# Binder notebook: substitutions on a 65-residue minibinder against a DUF538 family protein

Target, a DUF538 family protein from Brassicaceae (possibly one domain of it): MNKVGSYWLGQKANKEFNSVGDDFNSMSSSIEGGTKWLVNKLKGKMQKPLPELLKEFGLPVGIFPQDATNYEFNEETGKLTVFIPEACEVGYRDSSVMRFSTTVSGYLEKGKLAEVEGLKTKVMIWVKVSCISADASKVYFTAGMKKSRSRDAYEVIRPGVAVDKF

Starting design, a 65-residue minibinder: PFEKYGLNVDMLKDGTKEIYEKSPEKLPEILYNFFKFWGDGPTDKERREMVDYAAKELKKYFENQ

Predicted starting complex, target first:
């Protein structure tokens, strides 16, 4: 329930956007020099949506559940950590199922999320997913074995259905 | 063995533990179906060989716990 916390910050940002946006931009040089801590704090709230980050790295945008809106990304190491409110499952257009922990992590690079933790898929049994990679037409999941699937099945963002445990 | 298909038996441990404990005789069929429906590239003969290998490695793992 983020409404109370976000309304406070949204109110301030809204006032700045409507009348102080140009003034804020003219103050940007001083922000870079004297107020870096404030910019870093706001960066966590103003970062691009996860689907746009995935698209930038060439991955299907619909891999993660709709509720996976909070993440940390270290641009120097490539470490991506995605926070999900509760453990959940997503069913995709190709009938595959992914189960997500409340924290899913990996190393993001062009076309790949490597060393994945917190993700399982089920084909007869639940198997940990260790890598997701993609090209223009296919997405590849490494879960005990490597499997190619149509990229299109993972391009639509879908809601997660809560599960008791990961 | 079978690394060209990306086989990683460690990733199968959690999902097969209960099967091994309660009904180990069913494990080969379940592994075969997993390799059939999940794996790209292996022939049916290769899948059966992969089942033999994976079941043996899982047995070693669970019996040494």
């Amino acid at each position: 329930m983020n409404k109370v916390g976000s309304y406070w910050l949204g109110q301030k940002a809204n006032k700045e956007f409507n009348s102080v946006g140009d003034d804020f931009n003219s103050m940007s040089s001083s922000i870079e020099g004297g107020t870096k801590w404030l910019v870093n704090k706001l960066k966590g709230k103003m970062q691009k949506p996860l689907p746009e980050l995935l698209k930038e790295f060439g991955l299907p945008v619909g891999i993660f559940p709709q509720d996976a809106t909070n993440y940390e990304f270290n641009e120097e190491t490539g470490k991506l950590t995605v926070f999900i409110p509760e453990a959940c499952e997503v069913g995709y257009r190709d009938s595959s199922v992914m189960r997500f922990s409340t924290t899913v992590s990996g190393y993001l690079e062009k076309g790949k999320l490597a060393e994945v933790e917190g993700l399982k898929t089920k084909v007869m049994i639940w198997v940990k997913v260790s890598c997701i990679s993609a090209d223009a037409s296919k997405v590849y999941f490494t879960a005990g074995m490597k499997k190619s699937r149509s990229r299109d099945a993972y391009e639509v963002i879908r809601p997660g259905v809560a599960v008791d445990k990961f | 063995p079978f690394e060209k298909y990306g086989l990683n038996v460690d990733m199968l441990k959690d999902g097969t533990k209960e099967i091994y404990e309660k009904s180990p005789e069913k494990l080969p069929e379940i592994l075969y179906n997993f390799f059939k429906f999940w794996g790209d590239g292996p022939t049916d003969k290769e899948r059966r060989e992969m089942v033999d290998y994976a079941a043996k490695e899982l047995k070693k793992y669970f019996e040494n716990q």

## The site

The target surface combines strand residues (T121, W126, V127, K128, F141, T142, K146, K147, S148, R149) with loop residues (V123, M124, I125, A143, G144, M145). It is greasy in the middle, with lysines and an arginine around it.

In the starting design, binder W38, in a loop, has the widest reach: it packs against target T121, V123, F141, A143, M145 and K147, and its side chain hydrogen-bonds to the backbone of M145. Binder Y5, L7, F35 and P42 also meet M145. On helix 2, binder F34 covers V123, I125 and V127, F37 touches V123, and N33 sits on M124. On helix 1, binder M11 rests on G144 and T16 on I125.

Every structure and every verdict below is computed, not measured, so whether any of these designs really binds is unknown. Each step is compared with the best design so far.

## Step 1: G15Q

Glycine 15, on binder helix 1, becomes glutamine. The substitution is predicted to diminish binding, and the starting design stays the best design so far. G15 only grazes target I125 and W126. The variant has no reliable modelled placement, so its new contacts cannot be read. A likely reason is size: a long side chain now needs room where there was none.

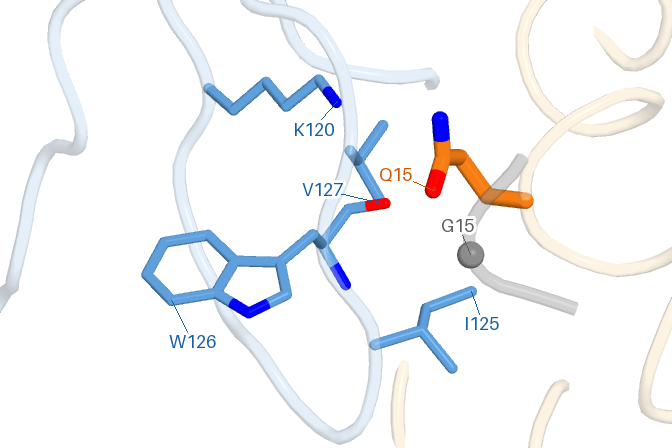
Close-up of G15Q with target K120, I125, W126 and V127; the old side chain is gray, the new one orange and the target blue. Each close-up shows one of several predicted models, with close polar atoms joined by dashes; only those that persist from model to model count as bonds in the text.

## Step 2: Y5T + G15I

Loop residue Y5 becomes threonine, and G15 becomes isoleucine. Together they are expected to hurt binding, and neither is kept. Y5 had packed against target M145, while G15 lay lightly against I125 and W126. The variant's pose is too uncertain to interpret. Threonine offers M145 less surface than tyrosine, which may contribute, but the pair cannot be separated.

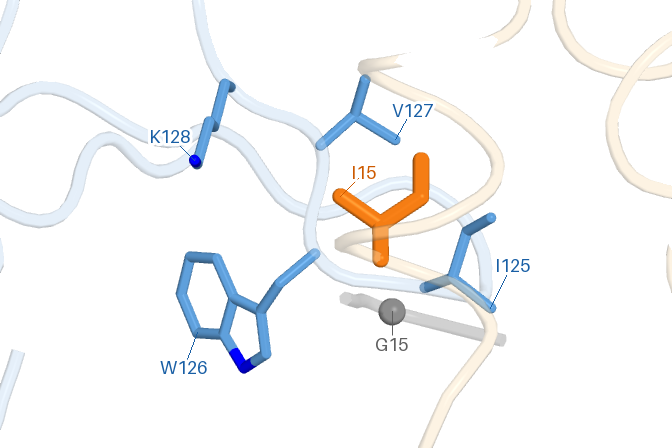
Close-up of G15I, laid onto the earlier design's pose, with target I125, W126, V127 and K128.

## Step 3: W38F + G39S

Two neighbors in the binder loop change: W38 to phenylalanine and G39 to serine. The pair is predicted to be deleterious, so the best design so far is unchanged. W38 had its broad set of contacts and its hydrogen bond to the M145 backbone; G39 made slight contact with M145 and K146. What replaces them is not reliably modelled. Phenylalanine is aromatic but smaller, and it cannot make tryptophan's side-chain hydrogen bond, a plausible source of the loss.

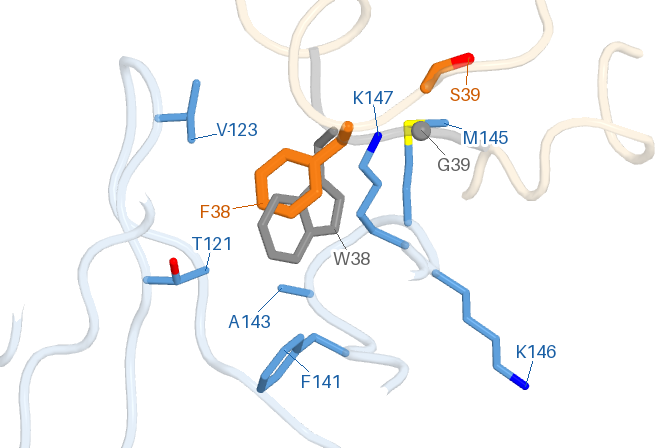
Close-up of W38F and G39S with target T121, V123, F141, A143, M145, K146 and K147.

## Step 4: L12M + W38M

L12, on binder helix 1, becomes methionine, as does W38. Predicted binding goes down, and the pair is set aside. L12 had brushed target I125 and V127, a minor role beside that of W38. No dependable pose shows the new arrangement. Methionine is greasy but has no aromatic ring, so it probably fills the tryptophan's place poorly, although L12M may share the blame.

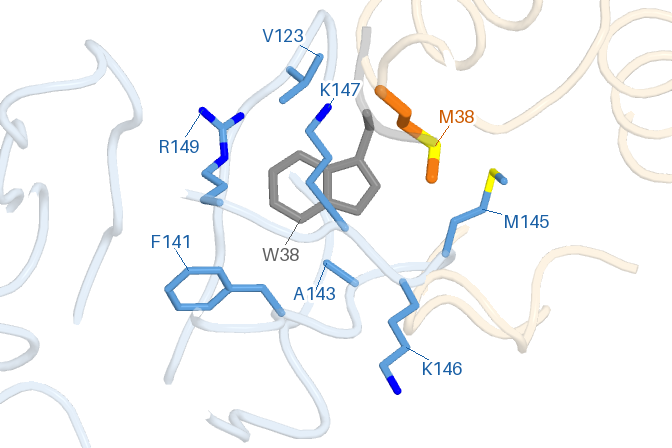
Close-up of W38M, laid onto the earlier design's pose, with target V123, F141, A143, M145, K146, K147 and R149.

## Step 5: G15Y

G15 on binder helix 1 becomes tyrosine, with nothing else altered. The change is expected to hurt binding, and glycine stays. The old contact was only a light one with target I125 and W126, and the variant's own contacts are unresolved. Tyrosine could in principle have added aromatic surface here; its bulk is the likelier issue.

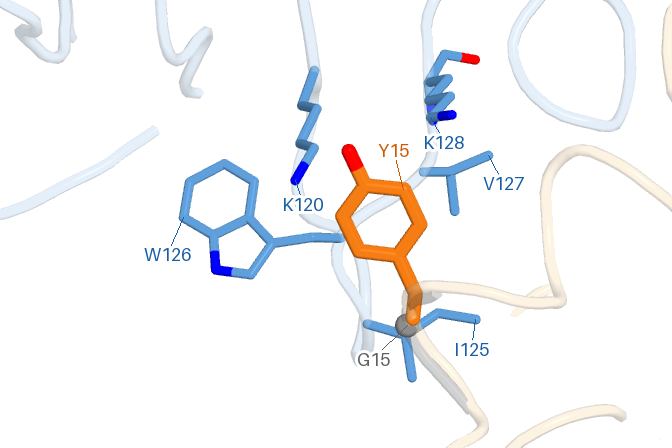
Close-up of G15Y, laid onto the earlier design's pose, with target K120, I125, W126, V127 and K128.

## Step 6: I30S + F34Y

Two helix 2 residues of the binder gain hydroxyl groups: I30 becomes serine and F34 becomes tyrosine. The combination is predicted to diminish binding and is not carried forward. I30 had lightly touched target M124 and I125, while F34 packed against V123, I125 and V127. The new pose is not trustworthy. Added polarity beside greasy target residues may be unfavorable, but which substitution matters more is unknown.

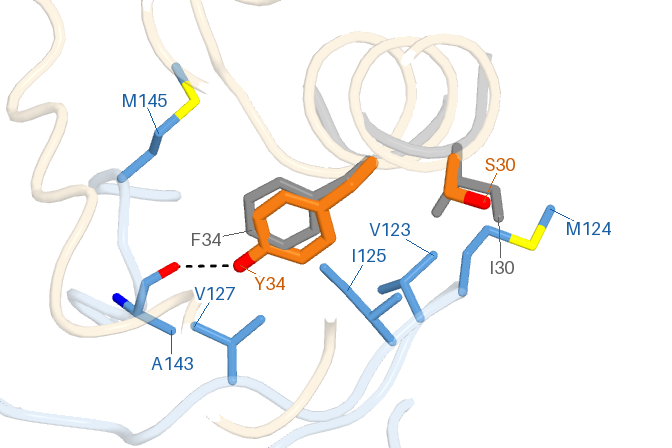
Close-up of F34Y and I30S with target V123, M124, I125, V127, A143 and M145.

## Step 7: Y5D + F34L

Y5 becomes aspartate in the binder loop, and F34 becomes leucine on helix 2. The pair is predicted to be deleterious, and the starting design remains in place. Y5 had met target M145, and F34 had covered V123, I125 and V127. The variant's contacts cannot be read with confidence. Aspartate swaps an aromatic ring for a charge next to a greasy methionine, a probable handicap, while leucine's share stays open.

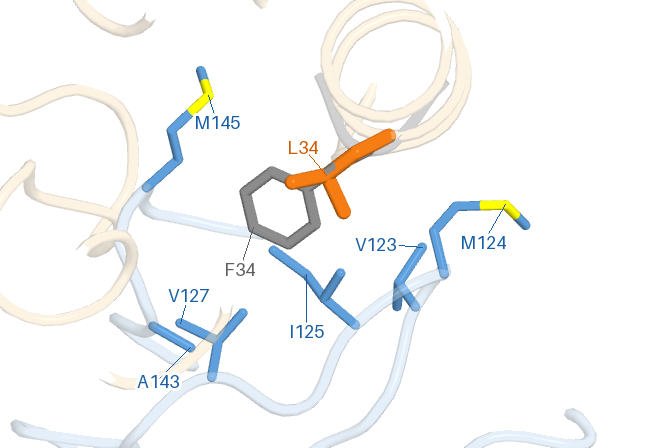
Close-up of F34L, laid onto the earlier design's pose, with target V123, M124, I125, V127, A143 and M145.

## Step 8: M11A

M11, on binder helix 1, becomes alanine. This single substitution is predicted to boost binding, and it becomes part of the best design so far. The methionine had packed against target G144. In its place, A11 forms a backbone-to-backbone hydrogen bond with K128. The smaller side chain may let the two backbones come together, though this is an inference from the new contact.

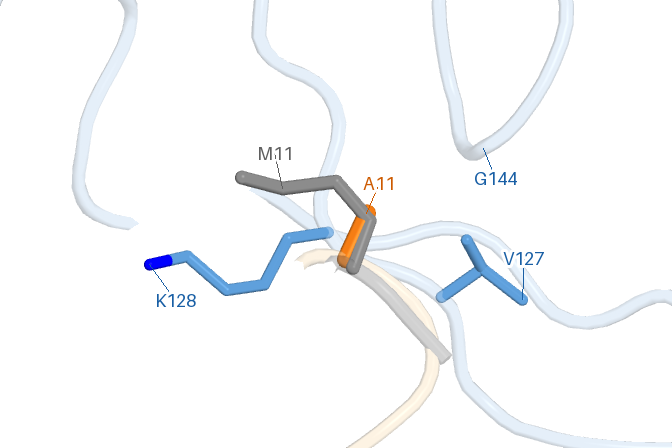
Close-up of M11A with target V127, K128 and G144.

## Step 9: L7F + D14S

Loop residue L7 becomes phenylalanine, and D14 on helix 1 becomes serine. Together they are expected to hurt binding badly, and the design with A11 stays. L7 had lightly touched target G144 and M145; D14 had no steady contact with the target. The variant's pose is unreliable, so the contacts do not explain the size of the drop or assign it to either residue.

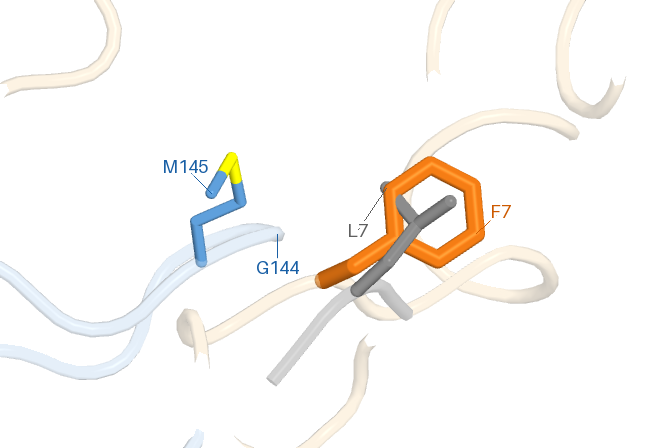
Close-up of L7F, laid onto the earlier design's pose, with target G144 and M145.

## Step 10: Y5F + G15W

Y5 becomes phenylalanine, losing only its hydroxyl, and G15 becomes tryptophan. The pair is predicted to diminish binding and is dropped. Y5 had packed on target M145, and G15 had made slight contact with I125 and W126. The new contacts are not confidently placed. Tryptophan's size at a glycine position is the likelier burden, but Y5F cannot be cleared.

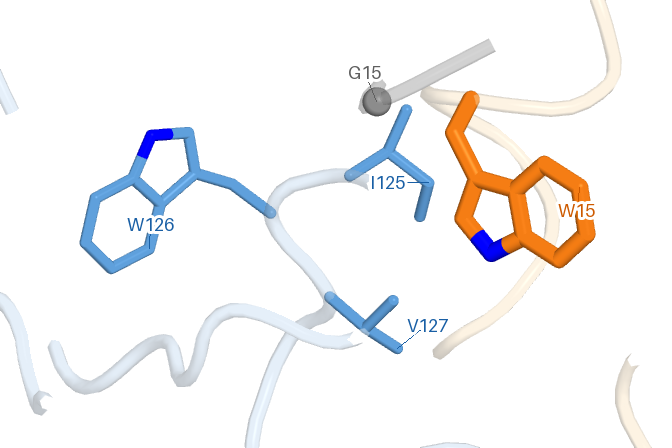
Close-up of G15W with target I125, W126 and V127.

## Step 11: N33K + M50L

N33 on binder helix 2 becomes lysine, and M50 on helix 3 becomes leucine. The combination is predicted to be beneficial, and both changes are carried forward. K33 packs against target M124, as N33 did, and L50 packs against M145, as M50 did. With the same partners before and after, the contacts do not explain the gain, and the credit stays shared.

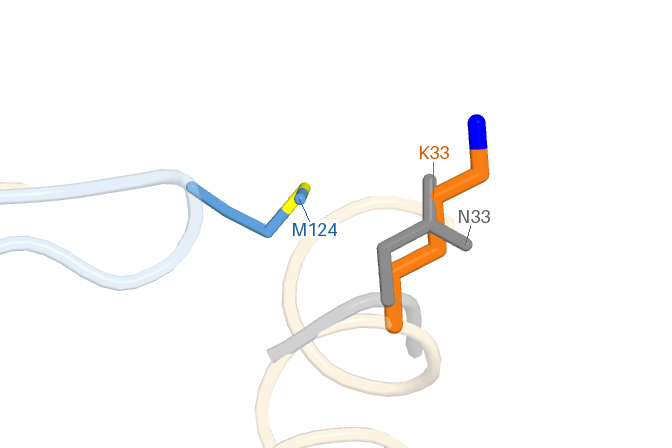
Close-up of N33K with target M124.

## Step 12: F37P

F37, on binder helix 2, becomes proline. The substitution is expected to hurt binding severely, so F37 stays for now. The phenylalanine had packed on target M124; P37 has no steady contact. Nearby, W38 loses T121, V123 and F141, while F34 gains packing on G144 and a hydrogen bond from its own backbone to K147. Proline tends to disrupt helices, which may be why the damage reaches W38.

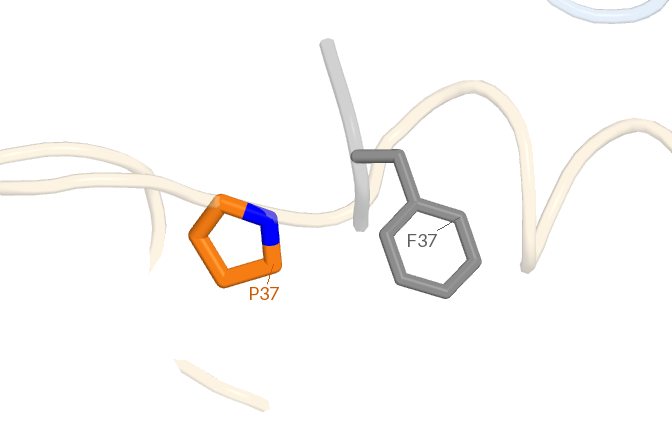
Close-up of F37P, with the old binder laid onto the new pose and no target residue close enough to be drawn.

## Step 13: L7F + F37E

L7 becomes phenylalanine in the binder loop, and F37 becomes glutamate on helix 2. The pair is predicted to boost binding and joins the best design so far. F7 packs firmly on target M145, where L7 had only slight contact with G144 and M145. E37 packs on V123 and M124, where F37 had met M124 alone. The larger aromatic at position 7 plausibly helps cover M145, but the two contributions are not isolated.

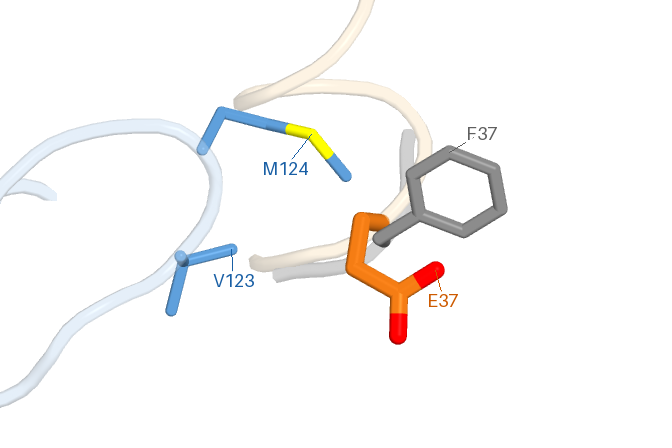
Close-up of F37E with target V123 and M124.

## Step 14: F35W

F35, on binder helix 2, becomes tryptophan. This is predicted to be strongly deleterious, and phenylalanine stays. Both residues pack on target M145, but with W35 in place, binder F7 loses its own packing there. The larger ring may crowd F7 away from the methionine they share.

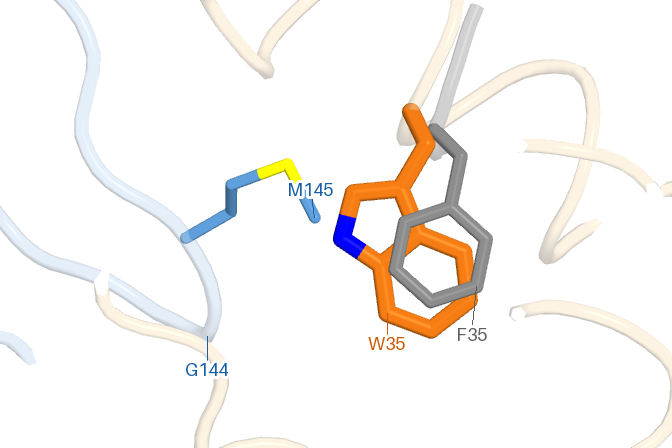
Close-up of F35W with target G144 and M145.

## Step 15: Y5I + D10Q

Y5 becomes isoleucine, and D10 on binder helix 1 becomes glutamine. Predicted binding falls sharply, and neither substitution is kept. Y5 had packed on target M145 and shared a backbone-to-backbone hydrogen bond with K146; I5 has no steady contact. D10 had none, and Q10 has none. The whole pose shifts, and A11 no longer packs on K128. Losing the aromatic at position 5 may matter, though D10Q changed alongside it.

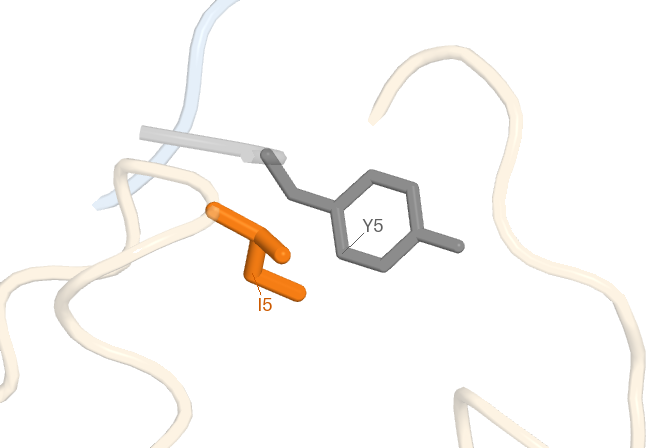
Close-up of Y5I, with the old binder laid onto the new pose and no target residue close enough to be drawn.

## Step 16: G15I + F34Y

G15 becomes isoleucine on binder helix 1, and F34 becomes tyrosine on helix 2. The pair is expected to hurt binding badly and is rejected, despite new contacts. I15 packs on target I125 and V127. Y34 keeps V123 and V127, adds M124, and its side chain hydrogen-bonds to the backbone of A143. Meanwhile A11 loses both its hydrogen bond with K128 and its packing there, and L12 trades V127 for G144. Bulk at position 15 may push helix 1 out of place.

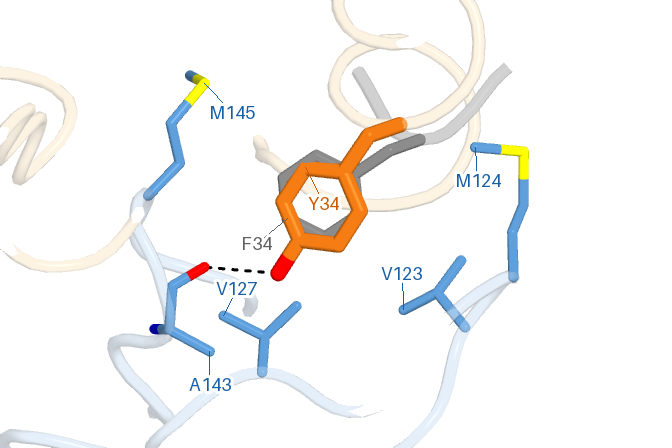
Close-up of F34Y with target V123, M124, V127, A143 and M145.

## Step 17: F35V

F35 on binder helix 2 becomes valine. The change is predicted to diminish binding, and phenylalanine stays again. V35 still packs on target M145, but D40 loses its backbone-to-backbone hydrogen bond with K146. Valine is smaller and not aromatic, so it probably covers M145 less well.

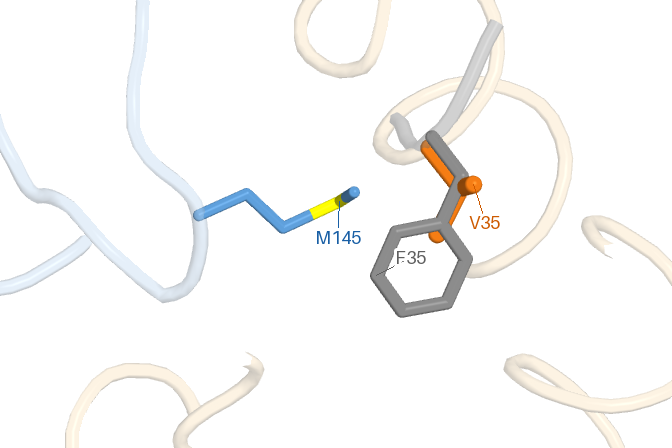
Close-up of F35V with target M145.

## Step 18: Y5L + D40E

Y5 becomes leucine, and D40, also in a binder loop, becomes glutamate. The pair is predicted to be neutral, and the best design so far is left as it was. L5 only skims target M145 and loses the backbone hydrogen bond with K146. E40 keeps the salt bridge with K147 and the side-chain hydrogen bonds to S148 and its backbone, but loses its backbone hydrogen bond with K146. F7 gains G144, while A11 gives up its packing on K128. Glutamate carries the same negative charge as aspartate, which may help explain the small effect.

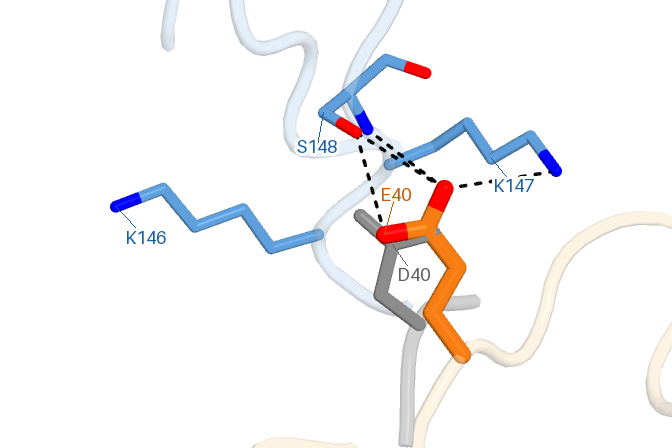
Close-up of D40E with target K146, K147 and S148.

## The final design

The overall best is the design from step 13, carrying L7F, M11A, N33K, F37E and M50L. It is predicted to bind far better than the starting design, with a confidently modelled interface.

Final design: PFEKYGFNVDALKDGTKEIYEKSPEKLPEILYKFFKEWGDGPTDKERRELVDYAAKELKKYFENQ

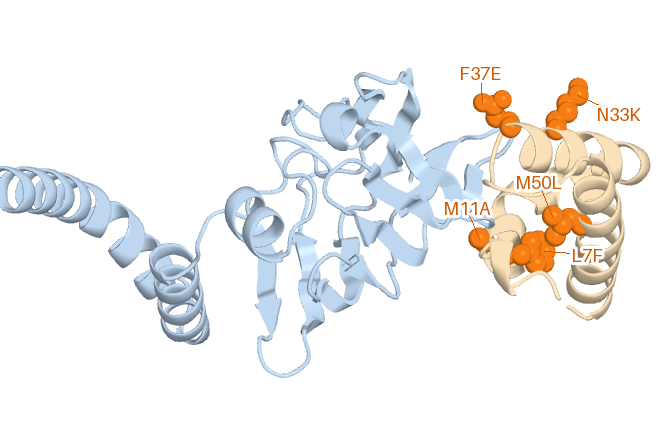
The whole final complex, with the target pale blue, the binder pale orange and the side chains that differ from the start as orange spheres.

## What this target wants from a binder

The predictions favor an aromatic cluster over target M145. F35 is the best-supported member: tryptophan and valine, each tested alone, both lose. W38 has the widest contacts, and phenylalanine and methionine both fare worse there, though always with a second change. F7 is favored alongside E37, yet L7F also appeared in a losing pair with D14S. Tyrosine is the safe choice at position 5, although leucine is tolerated alongside D40E.

F34 suits the greasy patch of V123 and V127; tyrosine and leucine appear there only in losing pairs. Where helix 1 meets the target, small residues are favored. Alanine at 11 helps on its own, and glycine at 15 outdoes glutamine and tyrosine alone, and isoleucine and tryptophan in pairs.

An acid at position 40 suits K147 and S148, with aspartate and glutamate looking similar. K33 and L50 are favored as a pair, for reasons the contacts do not show. At position 37, glutamate is favored together with F7, while proline is best avoided. More broadly, the predictions advise against bulk at position 15, and against judging a substitution by its new contacts alone: step 16 gains several and still loses.